Mutating an antibody Fv against a DUF4476 domain-containing protein from Methylobacterium

This site posed a problem of mixed chemistry. Its helical surface placed small alanines, a methionine and a phenylalanine among charged and polar side chains, so an antibody had to cover nonpolar patches without leaving nearby charges short of partners. All structures and binding outcomes described here were computed, and none was checked by experiment.

Target sequence: MAHYIKVVDGVVAVEQGGPDHLSKEEICGADAMQFVKAPPAVQAGFVQQSDGSFAPPPPPPAVANPTITSKADLFRRCTDQEAEAIEAALAAQPVRKRRLFETAQYISSDDPDFADLRAAAVKMFGADRAGELLAAS

Starting Fv: VH: QVQLQQSGAELVKPGASVKLSCKASGYNFTNFWMYWVKQRPGQGLEWIGEIDPENGGTNFNEKFKSKATLTVDKSSSTAYMQLSSLTSEDSAVYYCTRYGMQMYWGQGTLVTVSA VL: DIQMTQSPASLSVSVGETVTITCRASENIYKFLAWYQQKQGKSPQLLVYAASNLKDGVPSRFSGSGSGTQYSLKINSLQSEDFGSYYCQHFLLDPVTFGGGTKLEIK

Structure prediction before any mutation:
Amino acid sequence: MAHYIKVVDGVVAVEQGGPDHLSKEEICGADAMQFVKAPPAVQAGFVQQSDGSFAPPPPPPAVANPTITSKADLFRRCTDQEAEAIEAALAAQPVRKRRLFETAQYISSDDPDFADLRAAAVKMFGADRAGELLAAS
Amino acid sequence: QVQLQQSGAELVKPGASVKLSCKASGYNFTNFWMYWVKQRPGQGLEWIGEIDPENGGTNFNEKFKSKATLTVDKSSSTAYMQLSSLTSEDSAVYYCTRYGMQMYWGQGTLVTVSA
Amino acid sequence: DIQMTQSPASLSVSVGETVTITCRASENIYKFLAWYQQKQGKSPQLLVYAASNLKDGVPSRFSGSGSGTQYSLKINSLQSEDFGSYYCQHFLLDPVTFGGGTKLEIK
């Protein structure tokens, strides 16, 4: 398998491969002049080094462990008033997010599908109280 | 014990700016959003905008986006609203209010724009 | 934006009467509605939060009710200190908006 890459601004933007018997032009098409042969290990997103080699991008920074809260404990911690507020905020969410919340047993602090609901809780109850409600369980 | 103490009345000329303050006490200042509300004499209440004192993030009523600037100083537990390019339409009482399940209101600051 | 339509705009009544003020929201606000009383020259004072919960210290002659898009504030056996302006407010999502107000006057 022949492997070709197109480099844009020092980063591998496109990779293309094909059978060894096909020409570069047959594999890469009209843009073949913009491609160079590369080892198969070189992938899209790799960054060109000063020696001309390609390496993976640096790993993203480590993030803190998410907090996991059981949905049952969330509602056990609520006053009736707070539970009504959560239900109203949930009812205002799009159907998909509402269904995800309804079927979940746990809520993770890093789950983007619950971000708006968490923001609503912070706004309604304040950051300290929302943190108490959403504490690990 | 939540208290919002607003700055005193302002008499300002058209075209000037004014900066109003709202000092919070009796709660953790960064835990709740701060809202600002306008009330012209004999008229109802208009929401101007809001600020999250934790990170300084703001949202505005479209009507006020070019009029009002909201900031906070966490170290003094004080929220600020600057009103720019003042006209007679800006003569009003301005309230800060702490948003939550129960809202708490400052006493209001009267701004009078007069030539 | 959620619009609040409050009625009546003004009301002239006698002490001892019962009054009802209404607010209609342009869409469901899920009981995220507050009622305020404002005396002339004073800041608004919370009476009712979350549609029906009386704030501590508010006399029991005040009551709030409603759901969906229709909400009411009722004042039984009106007292002389109840005259002033009344506002509803939704606080579901931004922007919060207020009803146009109801001025309650002595007949």

HC and LC mark the antibody's heavy and light chains, each numbered sequentially; residues without a chain label belong to the target. In the starting model, HC Trp33, HC Tyr35 and HC Tyr99 surrounded Lys123, which formed salt bridges with HC Glu50 and LC Asp94. Each design was built on and compared with the incumbent, the best design up to that point.

1. HC Phe32→Gln, in CDR-H1, was predicted to destabilize the complex. The phenylalanine had rested against Phe125 and Gly126, which glutamine only grazed. HC Asn31 traded its hydrogen bond to the Asp128 side chain for backbone contacts, and HC Tyr35 lost its hydrogen bond to Lys123. A flexible amide was probably a poor substitute for a ring on this nonpolar patch.

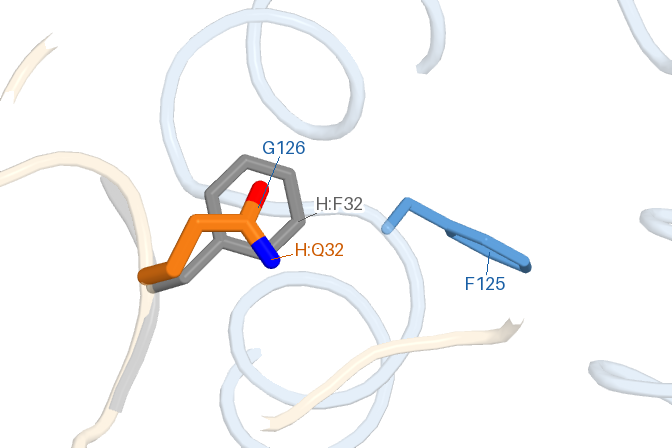
HC Phe32→Gln beside Phe125 and Gly126, with the old side chain in gray, the new one in orange and target residues in blue. Throughout, dashed lines are the polar contacts of just the one model drawn; some don't hold up in repeat predictions, and the text doesn't count them.

2. HC Tyr99→Phe/HC Met101→Leu/LC Phe32→Leu left predicted affinity about unchanged, and the incumbent stayed. In a shifted pose, HC Phe99 still lay against Lys123. HC Leu101, in CDR-H3, kept the backbone hydrogen bond to Met124 and the contact with Phe125, but neither leucine packed against Ala85 or Met124 as its predecessor had. A neutral total could have concealed opposing effects.

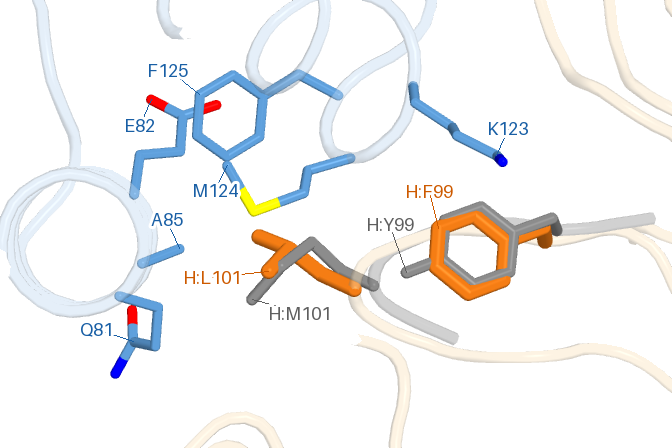
HC Met101→Leu and HC Tyr99→Phe, with Gln81, Glu82, Ala85, Lys123, Met124 and Phe125.

3. LC Tyr30→Val/LC Tyr49→Trp/LC Asp94→Tyr gave a far poorer predicted binder. No reliable pose emerged, so the new contacts were unknown. The mutations removed a ring that had covered Ala88 and Ala91, enlarged a framework residue near Gln81, and eliminated a salt bridge to Lys123. Any of these could have contributed.

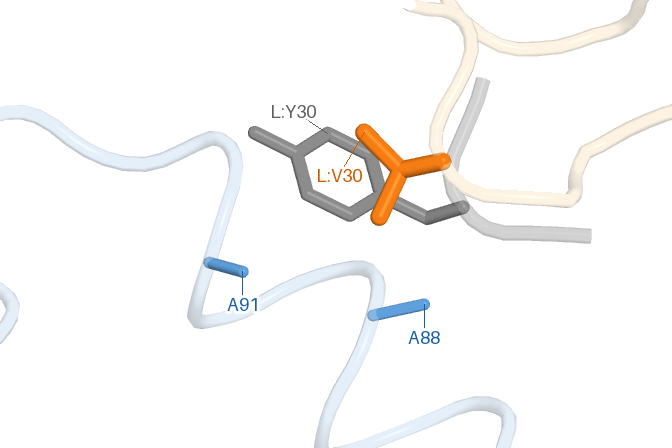
LC Tyr30→Val near Ala88 and Ala91, with the variant overlaid on the incumbent's pose.

4. LC Ser52→Lys/LC Asn53→Tyr, in CDR-L2, was predicted to stabilize the complex and became the incumbent. The serine had made no lasting contact, whereas lysine formed a salt bridge with Glu84. Tyrosine gave up the asparagine's hydrogen bond to Gln81, but packed against Gln81 and Glu84 and hydrogen-bonded to the latter. LC Phe32 also exchanged Ala85 for Ala89. Longer side chains apparently brought an unused carboxylate within reach, although their separate contributions were unresolved.

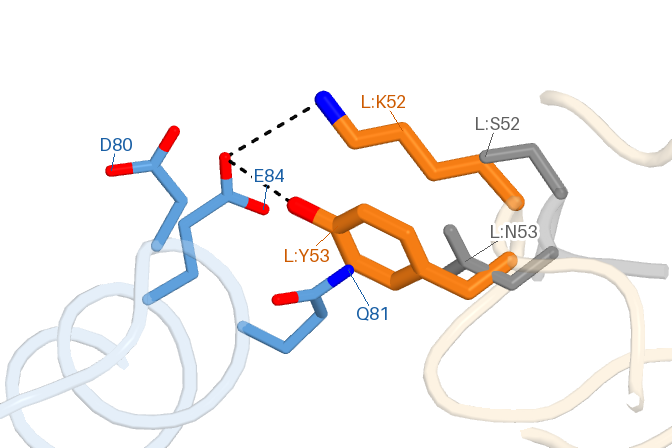
LC Ser52→Lys and LC Asn53→Tyr, with Asp80, Gln81 and Glu84.

5. With HC Tyr35→Phe/LC Phe91→Tyr/LC Leu93→Phe, predicted affinity was higher, and all three mutations were carried forward. HC Phe35 preserved the packing on Lys123 without a hydroxyl. In CDR-L3, where neither old residue had held a steady contact, LC Tyr91 settled against Met124 and LC Phe93 brushed Ala92. HC Tyr99 now reached Met124 too. Fuller aromatic cover of that methionine was a plausible explanation, but no single mutation could be credited.

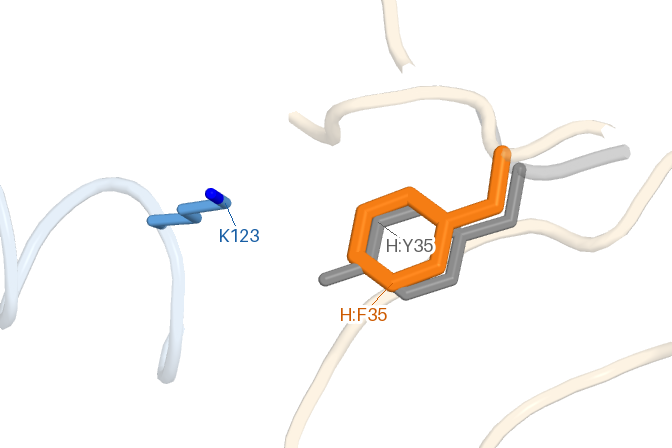
HC Tyr35→Phe next to Lys123.

6. HC Tyr99→Asn, in CDR-H3, was disfavored by the calculation. The ring had spanned Lys123 and Met124, while asparagine scarcely reached the lysine. The pose moved, separating HC Phe35 from Lys123 and HC Met101 from Gln81, and HC Asn31 stopped packing on Ala127. This suggested that a broad side chain here helped seat the surrounding interface.

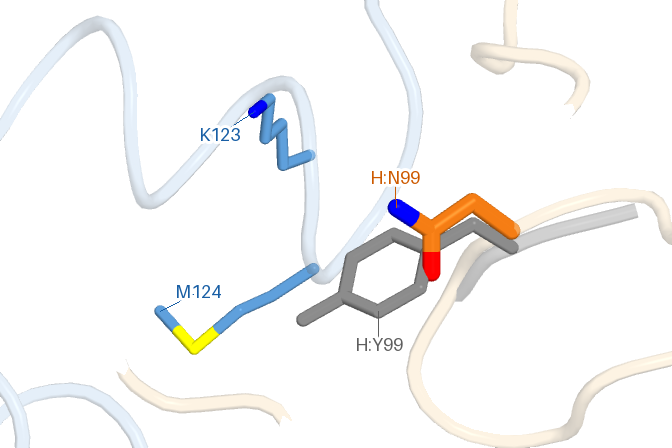
HC Tyr99→Asn, with Lys123 and Met124.

7. Predicted affinity was much lower with HC Asn31→Trp, in CDR-H1. Tryptophan retained the backbone hydrogen bond to Ala127 and the packing on Ala127 and Asp128, and LC Phe93 gained packing on Ala92. The asparagine's hydrogen bond to Asp128, however, disappeared. A bulky ring may have suited this charged neighbor poorly, though the contacts did not fully explain so large a drop.

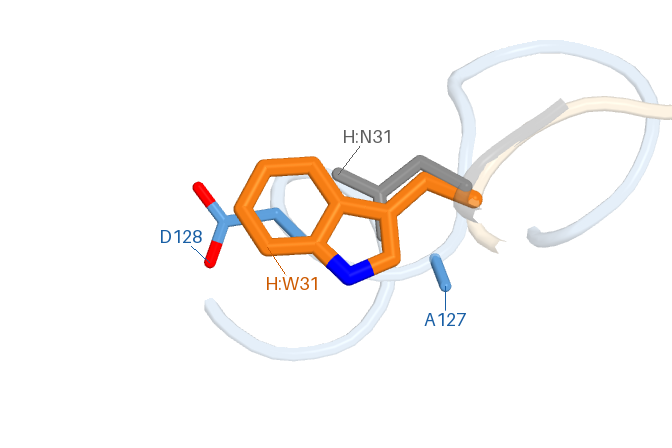
HC Asn31→Trp beside Ala127 and Asp128.

8. HC Asn31→Ser/HC Trp33→Leu/LC Lys52→Ser was strongly disfavored by the calculation. HC Ser31 kept the hydrogen bonds to Ala127 and Asp128 but lost the packing against them. HC Leu33 still met Lys123, HC Phe35 no longer did, and LC Ser52 forfeited the salt bridge to Glu84. A new hydrogen bond from HC Asn28 to Asp128 evidently did not compensate for these scattered losses.

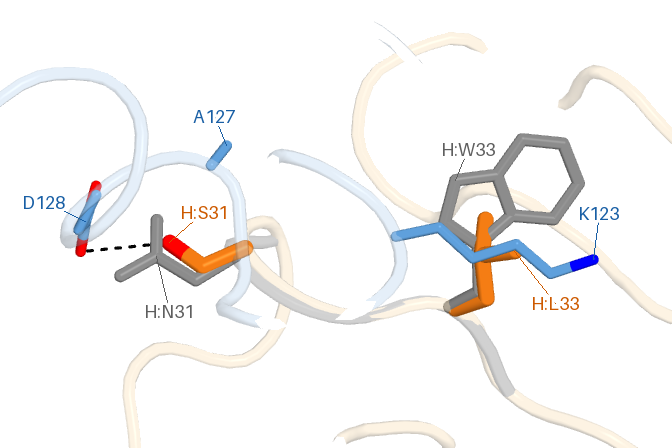
HC Asn31→Ser and HC Trp33→Leu, with Lys123, Ala127 and Asp128 and the incumbent overlaid on the new pose.

9. HC Asn31→Arg/HC Tyr99→Glu/LC Tyr53→Thr was predicted to destabilize the complex severely. HC Arg31 formed a salt bridge with Asp128, but HC Glu99 made only glancing contact with Lys123 despite its complementary charge. LC Thr53 stayed on Gln81 and let go of Glu84. HC Phe35 and LC Tyr91 also came away from Lys123 and Met124, respectively. As in design 6, losing the ring at HC position 99 may have loosened its neighbors.

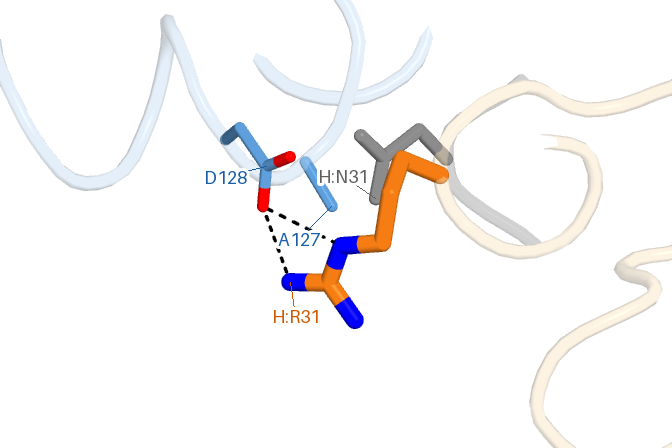
HC Asn31→Arg beside Ala127 and Asp128.

10. HC Gly100→Arg, in CDR-H3, made a much poorer predicted binder. The glycine had lain just within reach of Lys123 and Met124, and the variant could not be placed on the target with confidence. Crowding, repulsion from the lysine or loss of a backbone shape suited to glycine were all possible causes.

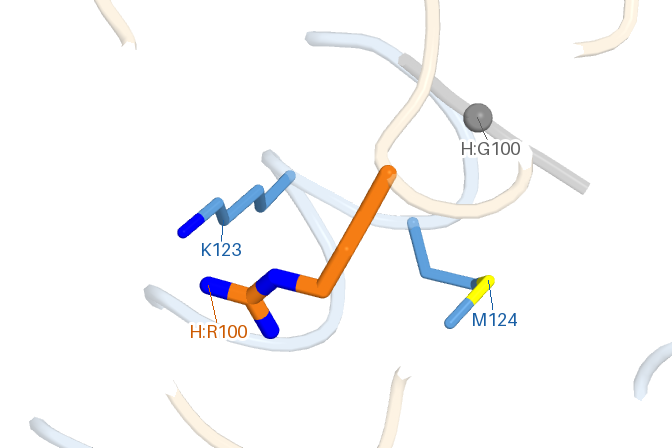
HC Gly100→Arg near Lys123 and Met124, with the variant overlaid on the incumbent's pose.

11. HC Tyr99→Phe, this time alone, was favored by the calculation and became the incumbent. Both rings packed against Lys123 and Met124, so the contacts did not account for the gain. One inference was that the hydroxyl cost energy to remove from water and earned little in return. Together with the asparagine and glutamate variants, this pointed to a preference for a nonpolar ring.

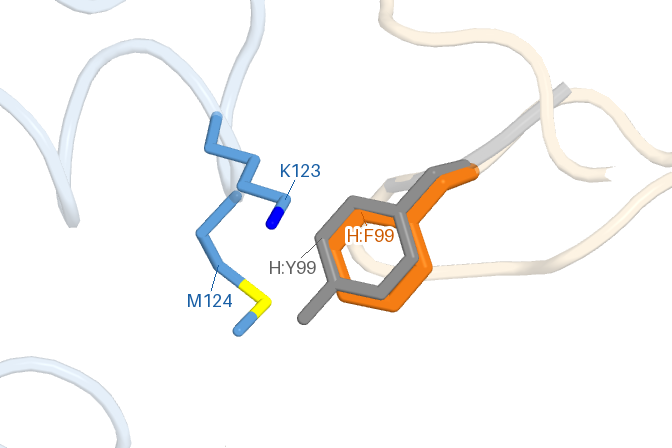
HC Tyr99→Phe, with Lys123 and Met124.

12. The framework mutation LC Tyr49→Arg lowered predicted affinity. By this stage the tyrosine packed against Gln81 and hydrogen-bonded to it, whereas arginine found no steady partner. HC Met101 also lost Ala85. The rigid ring probably presented its polar group in a way that a flexible chain could not.

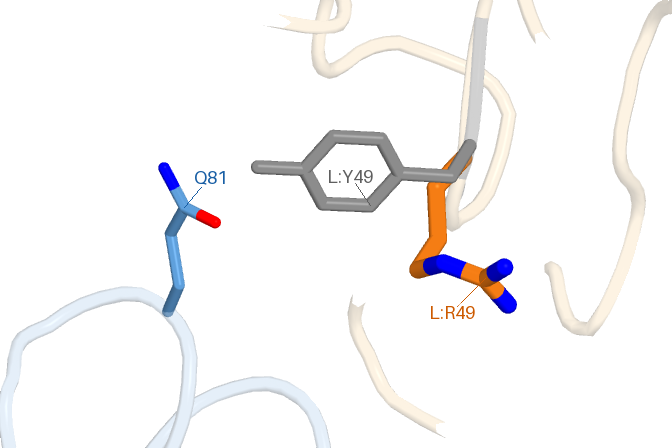
LC Tyr49→Arg near Gln81.

13. HC Trp33→Tyr/HC Gly57→Asp/HC Met101→Leu was a poorer predicted binder. HC Tyr33 still packed on Lys123, and HC position 57, in CDR-H2, stayed out of steady contact. HC Leu101 held on to Met124 and Phe125 but lacked the methionine's contacts with Gln81 and Ala85, the clearest structural loss.

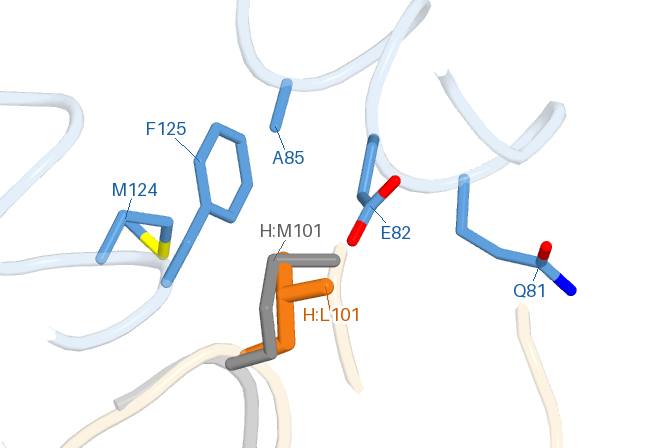
HC Met101→Leu in design 13, with Gln81, Glu82, Ala85, Met124 and Phe125.

14. The calculation disfavored HC Asn28→Thr/HC Trp33→Tyr/HC Met101→Leu. HC Thr28, in CDR-H1, skimmed Asp128 much as asparagine had, and HC Tyr33 remained on Lys123. Although LC Tyr53 picked up packing on Glu84, HC Leu101 again fell short of Gln81 and Ala85. Predicted affinity thus fell even without the aspartate of design 13.

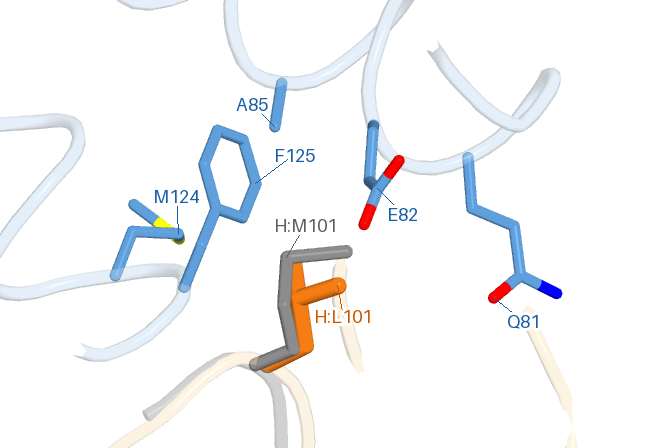
HC Met101→Leu in design 14, with Gln81, Glu82, Ala85, Met124 and Phe125.

15. HC Asn28→Thr/HC Met101→Leu was predicted to destabilize the complex. HC Thr28 had no steady contact, and HC Leu101 once more missed Gln81 and Ala85. LC Tyr53 gained packing on Glu84, while LC Tyr49 lost its packing on Gln81. Since HC Trp33 was intact, suspicion fell on the shorter, branched leucine. It was never tested alone, however, and in design 2 its cost may have been masked by HC Tyr99→Phe.

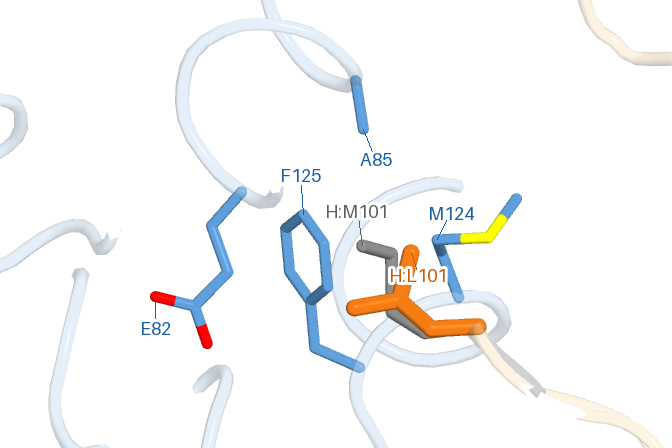
HC Met101→Leu, with Glu82, Ala85, Met124 and Phe125 and the incumbent overlaid on the new pose.

Design 11 was the best overall, combining its own mutation with those of designs 4 and 5. It had a confidently modeled interface and much higher predicted affinity than the starting Fv.

Final Fv: VH: QVQLQQSGAELVKPGASVKLSCKASGYNFTNFWMFWVKQRPGQGLEWIGEIDPENGGTNFNEKFKSKATLTVDKSSSTAYMQLSSLTSEDSAVYYCTRFGMQMYWGQGTLVTVSA VL: DIQMTQSPASLSVSVGETVTITCRASENIYKFLAWYQQKQGKSPQLLVYAAKYLKDGVPSRFSGSGSGTQYSLKINSLQSEDFGSYYCQHYLFDPVTFGGGTKLEIK

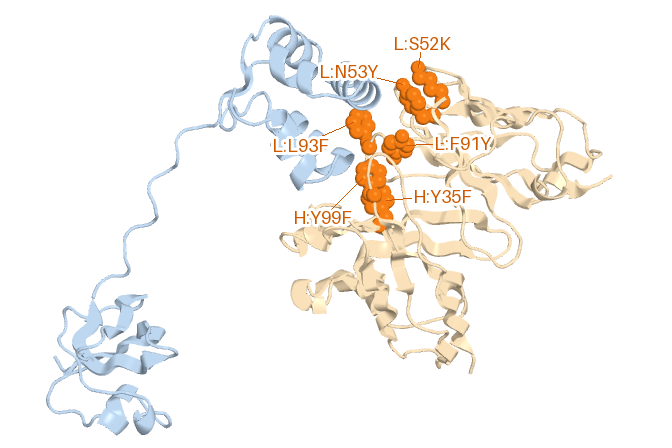
The final complex, with the target in pale blue, the antibody in pale orange and side chains that differ from the start as orange spheres.

The predictions favored an aromatic surround for Lys123 and Met124, supplied by HC Trp33, HC Phe35, HC Phe99, LC Phe32 and LC Tyr91, with HC Glu50 and LC Asp94 pairing the lysine's charge. They also favored a ring at HC position 32 against Phe125, a compact amide at HC position 31 beside Asp128 and, less certainly, an unbranched methionine at HC position 101 reaching from Phe125 to Gln81. In the preferred light chain, LC Tyr30 covered alanines, LC Tyr49 and LC Tyr53 combined packing with hydrogen bonding at Gln81 and Glu84, and LC Lys52 met the glutamate's charge. The calculations argued against exchanging interface rings for polar or charged chains, putting tryptophan at HC position 31, or replacing HC Gly100 with arginine.